Side-chain changes and predicted affinity in a nanobody against a conserved bacterial protein

The target is a conserved protein from bacteria, or possibly one domain of it: MGCMSETTVTKNDQQSRYEAYIGGELAGFAEFRREGDVIVMPHTETFEAFSGKGVGSALARFALDDIACQNLSVRPDCTFIKGWLDKHPDHPVNVI

The starting binder is a nanobody, numbered sequentially along its chain: QWQLVESGGGLVQAGGSLRLSCTASGFTSSIYIAGWYRQTAGNEREWVALISSKGRAFYADSVKGRFTISRDNAKNTVYLQMNSLKPEDTAVYYCTAYIPDSSGRLKRYWGQGTPVTVSS

Backbone model:
Amino acid sequence: MGCMSETTVTKNDQQSRYEAYIGGELAGFAEFRREGDVIVMPHTETFEAFSGKGVGSALARFALDDIACQNLSVRPDCTFIKGWLDKHPDHPVNVI
Amino acid sequence: QWQLVESGGGLVQAGGSLRLSCTASGFTSSIYIAGWYRQTAGNEREWVALISSKGRAFYADSVKGRFTISRDNAKNTVYLQMNSLKPEDTAVYYCTAYIPDSSGRLKRYWGQGTPVTVSS
């Protein structure tokens, strides 16, 4: 059980979302869609059963690192991602 | 068993230098994106540097001009050269790497952390 408590974050291109798993269970996700050179992130959800485990931050760090390194911009329509960016102004992603 | 193996930390005086290494071991794929984060007690991990698959580097403003991230793809290794170190650079440094799994999905991995202490 201890070895399965680790948070794993993956990119699911087929469902157009970043996903976080804890113990093999989906703990949250951050949706994306591509509009030209901009990645729109309209919705982020973290499930109550995994509250307080940093799931939202893990999703944001993974997604924004990925977007920045693809040389794309992000439009954070989701308040969680927008709030994360406000708290991390040094992150290299270009925000629209 | 796969892991990110970190090395190179320790105690150094202000103005000094350290080089951190992070080697991806036991993976079937190469590192796609890698980076370094750091953490002080009671705080979230703070982004320090990222390096893309093609070698483009990005830095936090607090380390620009002092830190250099690089990669050696043949060794599946990422480096952080830290120069002109300041006491405020004291933290546990975490390597992170984004590596495709067997299905091609990108997954994020963390190293175990490397303590760096910069004395004044």

All structures and shifts in binding described here are computed predictions rather than experimental observations.

1. The starting design is the initial template, and the first change is tryptophan in place of Arg56, in CDR2. The template has no reliably modelled position on the target, so the arginine has no known partners. Predicted affinity decreases, and the change is dropped. Trading a positive charge for a large aromatic ring leaves the binding mode unresolved.

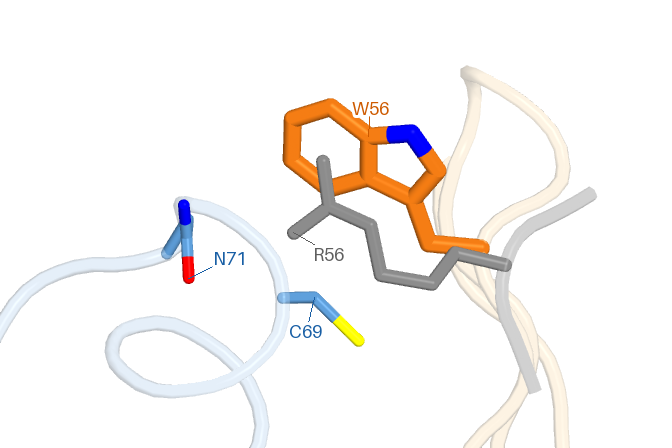
Tryptophan in place of Arg56, with the old side chain in gray, the new one in orange and target residues Cys69 and Asn71 in blue. Throughout, dashed lines are the polar contacts of just the one model drawn; the text goes by what most predictions agree on, which may be fewer bonds.

2. Tyrosine goes in place of Leu50, another CDR2 residue whose contacts are uncertain. This variant is expected to be a weaker binder, so leucine stays. The complex is still too poorly defined to show why the larger, more polar side chain is disfavored.

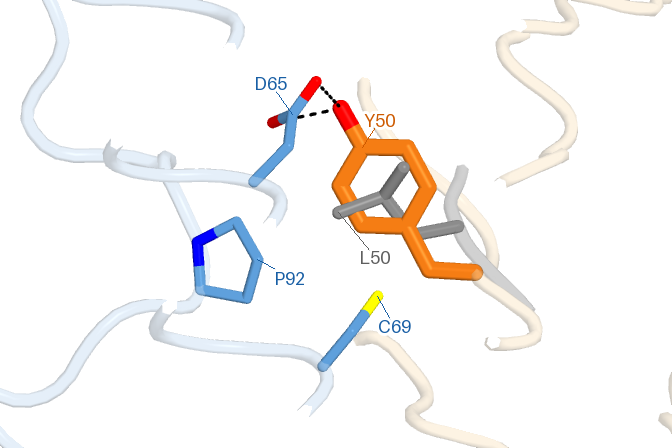
Tyrosine in place of Leu50, with target residues Asp65, Cys69 and Pro92.

3. In CDR3, isoleucine is put in place of Leu106, which also has no assignable partners. Predicted affinity decreases, and the template stands. The change only moves a branch of the side chain closer to the backbone, and no dependable structure emerges to explain its cost.

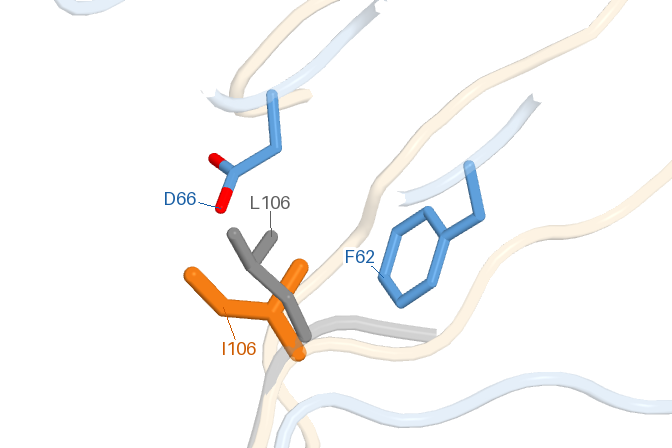
Isoleucine in place of Leu106, with target residues Phe62 and Asp66.

4. The adjacent CDR3 position, its contacts equally unclear, receives serine in place of Arg105. A weaker binder is expected, and arginine is retained. Serine gives up both reach and charge, but with the nanobody's placement unsettled, neither loss can be tied to a target residue.

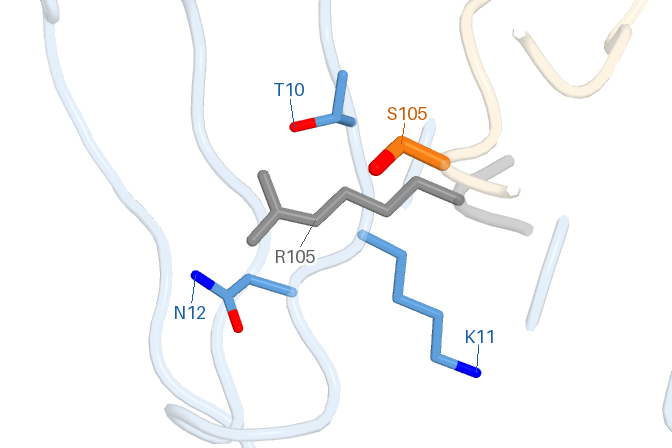
Serine in place of Arg105, with target residues Thr10, Lys11 and Asn12.

5. This trial returns to CDR2 with isoleucine in place of Arg56, whose partners remain unknown. Predicted affinity decreases, and the change is discarded. The binding mode is again uncertain, although the results for two different hydrophobic replacements suggest that arginine's polarity or flexibility is useful here.

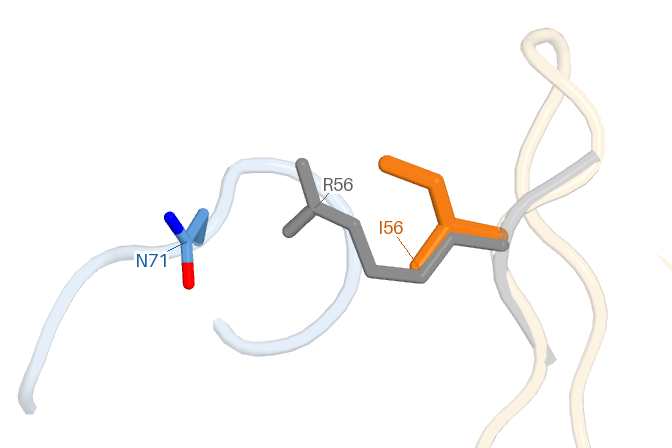
Isoleucine in place of Arg56, with target residue Asn71.

6. In CDR1, tryptophan goes in place of Ile33, for which no contacts can be assigned. The variant is expected to be a weaker binder, so isoleucine remains. Neither design docks convincingly enough to reveal what the added bulk does.

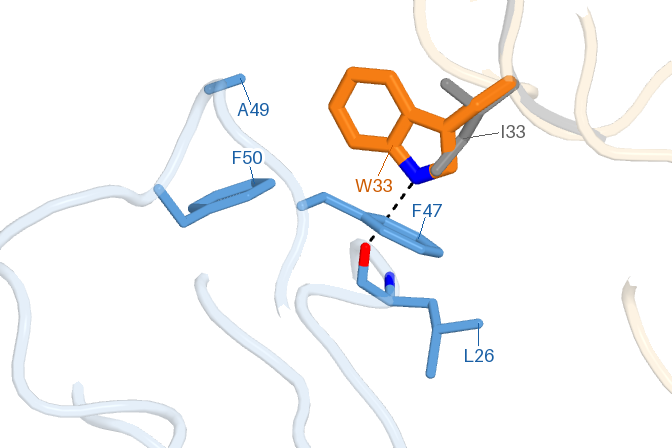
Tryptophan in place of Ile33, with the old binder overlaid on the new pose and target residues Leu26, Phe47, Ala49 and Phe50.

7. Glutamate in place of Arg108 reverses a charge in CDR3, at a position with no established partners. Predicted affinity increases greatly, and this design becomes the template. The nanobody now has a defined position, in which Glu108 rests against the target's helical Arg61 and forms a salt bridge with it, while its backbone hydrogen-bonds to that of target Ser5. The original arginine would probably have been repelled by Arg61, so the change plausibly turns an obstacle into an anchor.

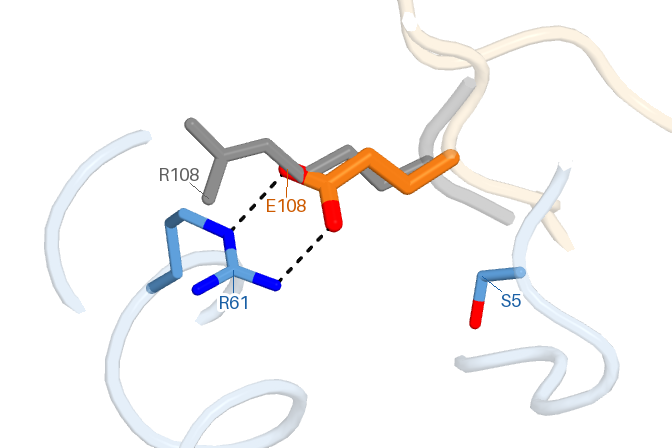
Glutamate in place of Arg108, with the old binder overlaid on the new pose and target residues Ser5 and Arg61.

8. On the template carrying Glu108, lysine is put in place of Ser52, a CDR2 residue lying against target Cys69. Predicted affinity decreases, and serine is kept. Lysine still meets Cys69, and binder Trp2 gains a contact with target Met4. The new charge finds no acidic partner, however, and a long, charged side chain may be harder to accommodate here than a small, neutral one.

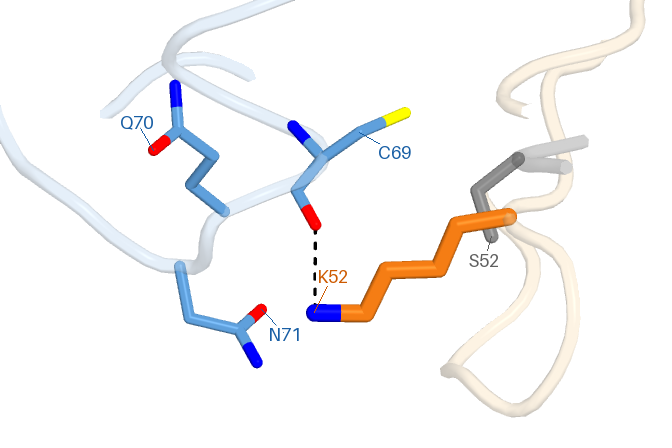
Lysine in place of Ser52, with target residues Cys69, Gln70 and Asn71.

9. Tryptophan in place of Ile33 is tried again, now that the isoleucine sits against Asp65 and Cys69 on the target helix. The result is expected to be a weaker binder and is not carried forward. Tryptophan keeps both contacts and also touches and hydrogen-bonds to target Asp66. Elsewhere, binder Leu106 gains a backbone hydrogen bond to target Thr10, while binder Phe58 loses its contact with Cys69. The bulky ring may disturb the neighboring fit by more than the added bonds repay.

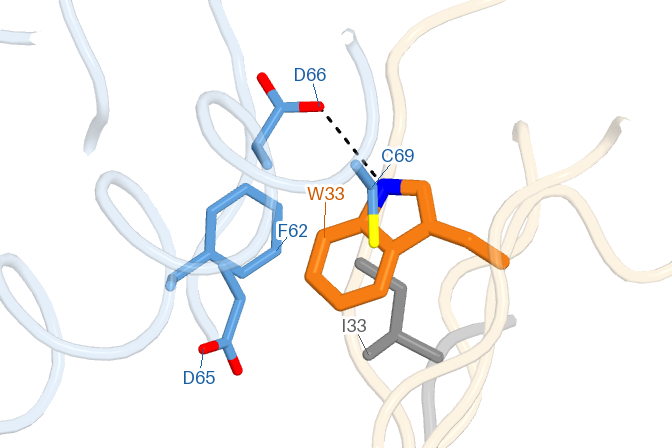
Tryptophan in place of Ile33, with target residues Phe62, Asp65, Asp66 and Cys69.

10. Aspartate goes in place of Lys54, a CDR2 residue with no persistent target contact. Predicted affinity is essentially unchanged, and the template keeps lysine. Aspartate finds no lasting partner either, although binder Glu108 now touches target Phe62. The charge reversal probably matters little because this position lies outside the contact surface.

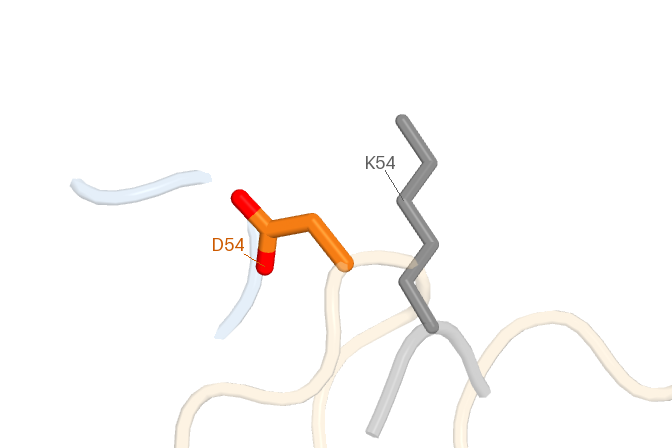
Aspartate in place of Lys54, with no target residue near enough to be drawn.

11. Asparagine is put in place of Leu106, which lies against target Phe62 and shares a backbone hydrogen bond with Val9 in a target strand. This design is expected to be a much stronger binder and becomes the template, carrying both Asn106 and Glu108. Asparagine preserves both interactions and adds a hydrogen bond from its side chain to the Val9 backbone. The likely advantage is that an amide can satisfy a polar backbone group, which neither leucine nor isoleucine can do with its side chain. Wider adjustments may also contribute: binder Ile33 reaches target Asp66, and framework Trp47 exchanges contact with target His91 for a backbone hydrogen bond to target Asp90, although binder Tyr98 loses its hydrogen bond to target Asp65.

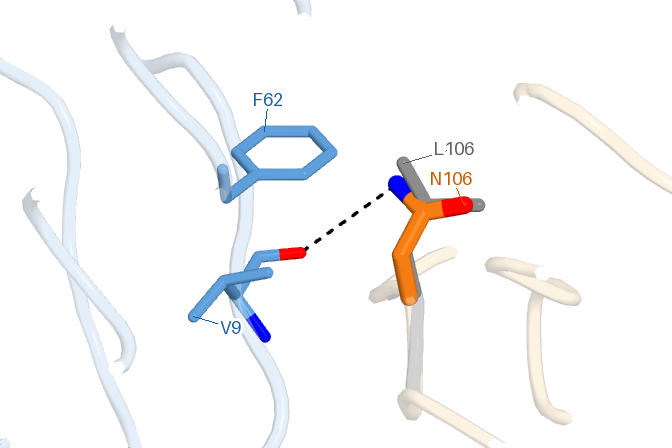
Asparagine in place of Leu106, with target residues Val9 and Phe62.

12. Leucine goes in place of Ile33, which now touches target Asp65, Asp66 and Cys69. Predicted affinity decreases sharply, so isoleucine stays. Leucine retains Asp65 and Cys69 but misses Asp66. Binder Arg105 parts from target Thr8, Trp47 trades its bond to target Asp90 for contact with His91, and binder Glu46 comes near the similarly charged Asp90. Binder Lys107 also meets target Met4. Since the two side chains are isomers, the position appears sensitive to shape, with a local mismatch perhaps shifting the whole interface.

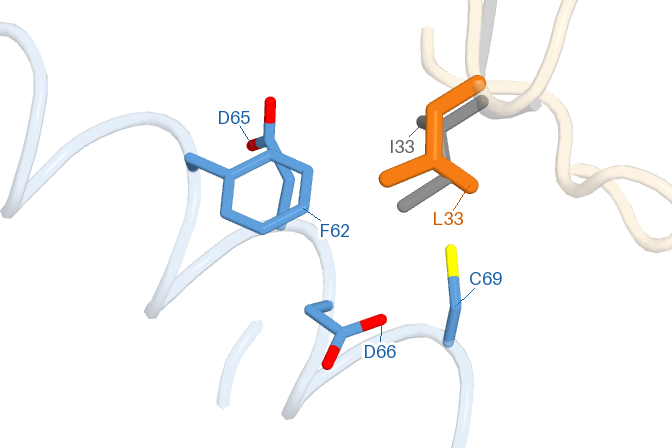
Leucine in place of Ile33, with target residues Phe62, Asp65, Asp66 and Cys69.

13. Phenylalanine is put in place of Leu50, which rests on target Asp65 and Cys69. A weaker binder is expected, and the change is dropped. The ring meets target Pro92 instead of these helical residues, and binder Trp47 loses its hydrogen bond to target Asp90. An aromatic group seems too large for leucine's place against the helix, in keeping with the earlier result for tyrosine.

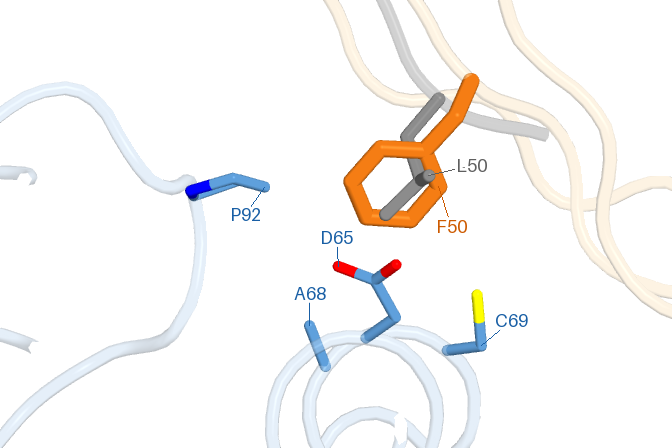
Phenylalanine in place of Leu50, with target residues Asp65, Ala68, Cys69 and Pro92.

14. In CDR3, arginine goes in place of Asp101, which only grazes target Thr8. Predicted affinity decreases, and aspartate is retained. Arginine makes equally little contact, while binder Arg105 switches from resting against Thr8 to hydrogen-bonding with it. Binder Trp47 meets target His91, and binder Glu46 approaches target Asp90. Direct contacts do not explain the loss, though another positive charge might unsettle a loop that already holds Arg105 and Lys107.

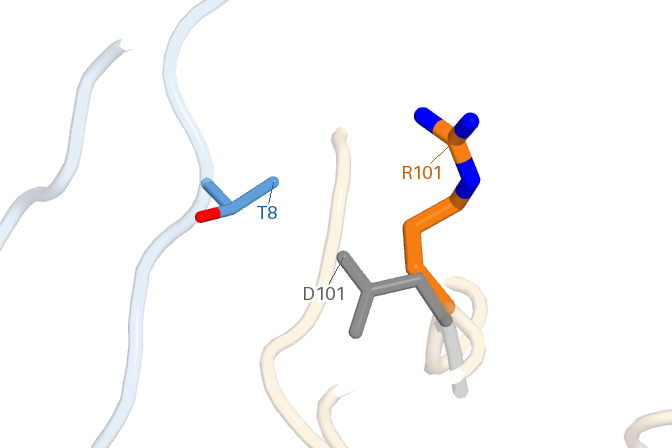
Arginine in place of Asp101, with target residue Thr8.

15. Asparagine is put in place of Lys107, a CDR3 residue that skims the target from Ser5 to Thr8. Predicted affinity stays about level, and the template is unchanged. Asparagine lies against target Met4, binder Trp2 meets target Cys3 and Met4, and binder Glu108 makes a backbone hydrogen bond with target Ser5. These gains may offset the loss of the Trp47 bond to target Asp90 and the Arg105 contact with target Thr8.

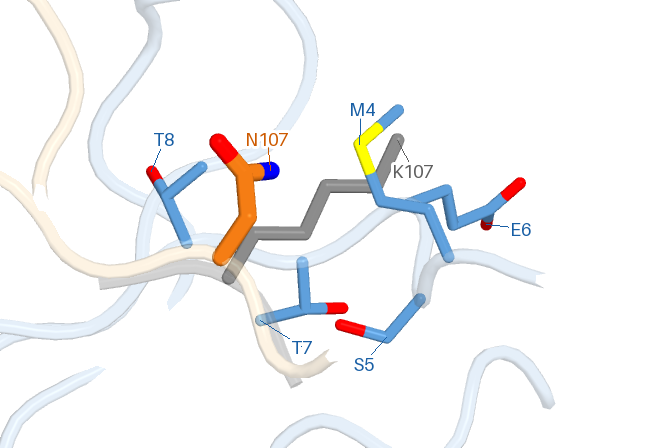
Asparagine in place of Lys107, with target residues Met4 through Thr8.

16. Phenylalanine goes in place of Ile51, a CDR2 residue in marginal contact with target Cys69. The variant is expected to be a much weaker binder and is discarded. The ring has no stable target partner. Binder Trp47 loses its bond to target Asp90 and meets His91, binder Glu46 nears the like charge of Asp90, and binder Trp2 touches target Met4. This position usually faces into a nanobody's fold, so the larger side chain may act indirectly by displacing its neighbors Leu50 and Ser52.

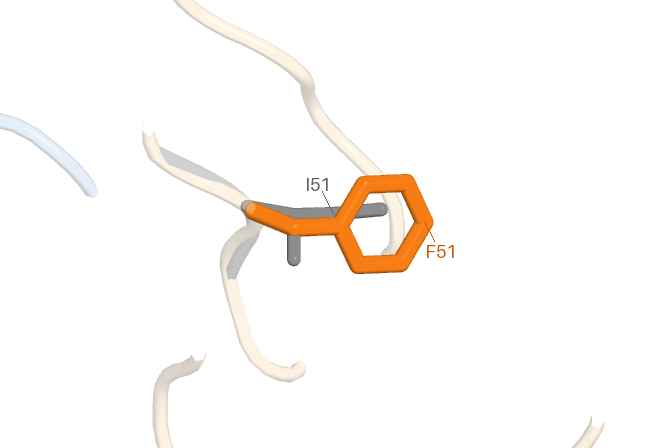
Phenylalanine in place of Ile51, with no target residue near enough to be drawn.

17. Tryptophan is put in place of Arg105, which lies across Thr8, Thr10 and Tyr21 on the target's strands. Predicted affinity decreases, so arginine remains. Tryptophan keeps Thr10 and Tyr21 but loses Thr8, and the Trp47 bond to target Asp90 disappears. Binder Lys107 and Tyr109 gain contacts with target Thr8 and Met4, respectively, and the Glu108 backbone bonds to target Ser5. A long, flexible side chain probably follows this fairly polar surface better than a rigid ring or the short serine tried earlier.

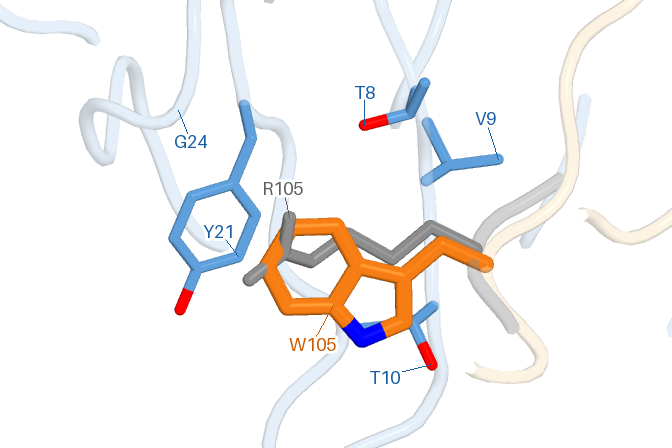
Tryptophan in place of Arg105, with target residues Thr8, Val9, Thr10, Tyr21 and Gly24.

18. Proline goes in place of Ile33, the CDR1 residue set against target Asp65, Asp66 and Cys69. Predicted affinity decreases steeply, and the template stands. The nanobody can no longer be placed reliably on the target. Proline restricts the backbone and lacks an amide hydrogen, so it may distort CDR1 as well as removing isoleucine's fit against the helix.

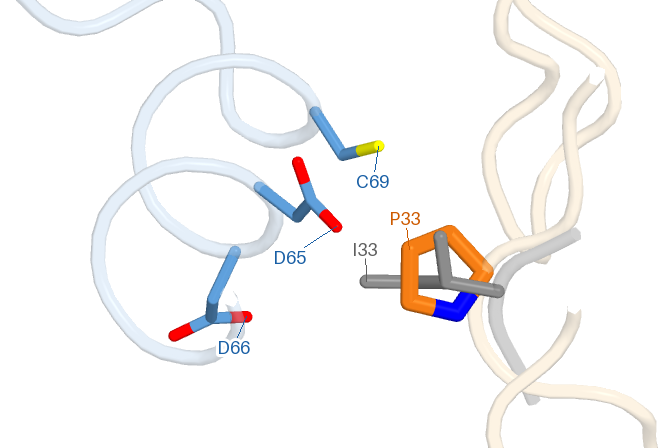
Proline in place of Ile33, with target residues Asp65, Asp66 and Cys69.

The best design overall has asparagine in place of Leu106 and glutamate in place of Arg108. Its interface is modelled with confidence, and it is expected to be a much stronger binder than the starting nanobody.

Its sequence is: QWQLVESGGGLVQAGGSLRLSCTASGFTSSIYIAGWYRQTAGNEREWVALISSKGRAFYADSVKGRFTISRDNAKNTVYLQMNSLKPEDTAVYYCTAYIPDSSGRNKEYWGQGTPVTVSS

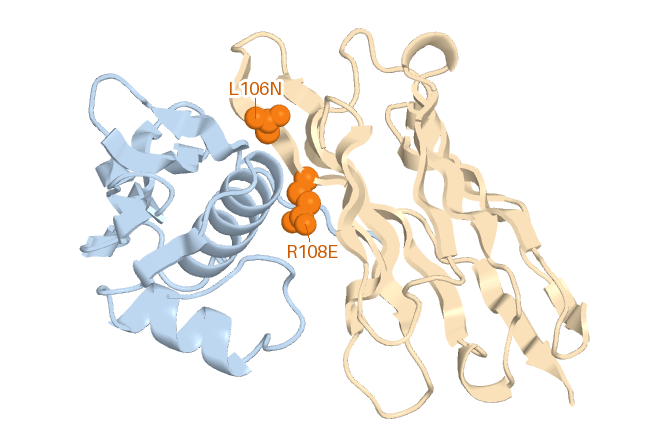
The whole final complex, with the target in pale blue, the binder in pale orange and the side chains of Asn106 and Glu108 as orange spheres.

Against this target, the predictions chiefly favor two polar matches in CDR3: an acidic side chain at binder position 108 to pair with target Arg61, and a small amide at 106 to bond with the backbone of target Val9 while lying against Phe62. Beside them, a long, flexible Arg105 spans target Thr8, Thr10 and Tyr21. Along the target helix from Asp65 to Cys69, they favor compact binder residues, namely isoleucine at 33, leucine at 50 and serine at 52, with Arg56 reaching target Asn71 just beyond.

Several aromatic binder residues complete the modelled interface, though no trial varies them. Tyr32 and Tyr98 lie against target Phe62, Tyr37 hydrogen-bonds to Arg61, Phe58 covers Ala68 and Cys69, and Trp47 meets Asp90 and Pro92. Binder positions 54 and 107 each tolerate the polar replacement tried. The predictions disfavor aromatic rings at 50 and 105, positive charges at 52, 101 and 108, and, on less certain structural grounds, hydrophobic residues at 56. The changes most to be avoided are phenylalanine at 51 and leucine or proline at 33.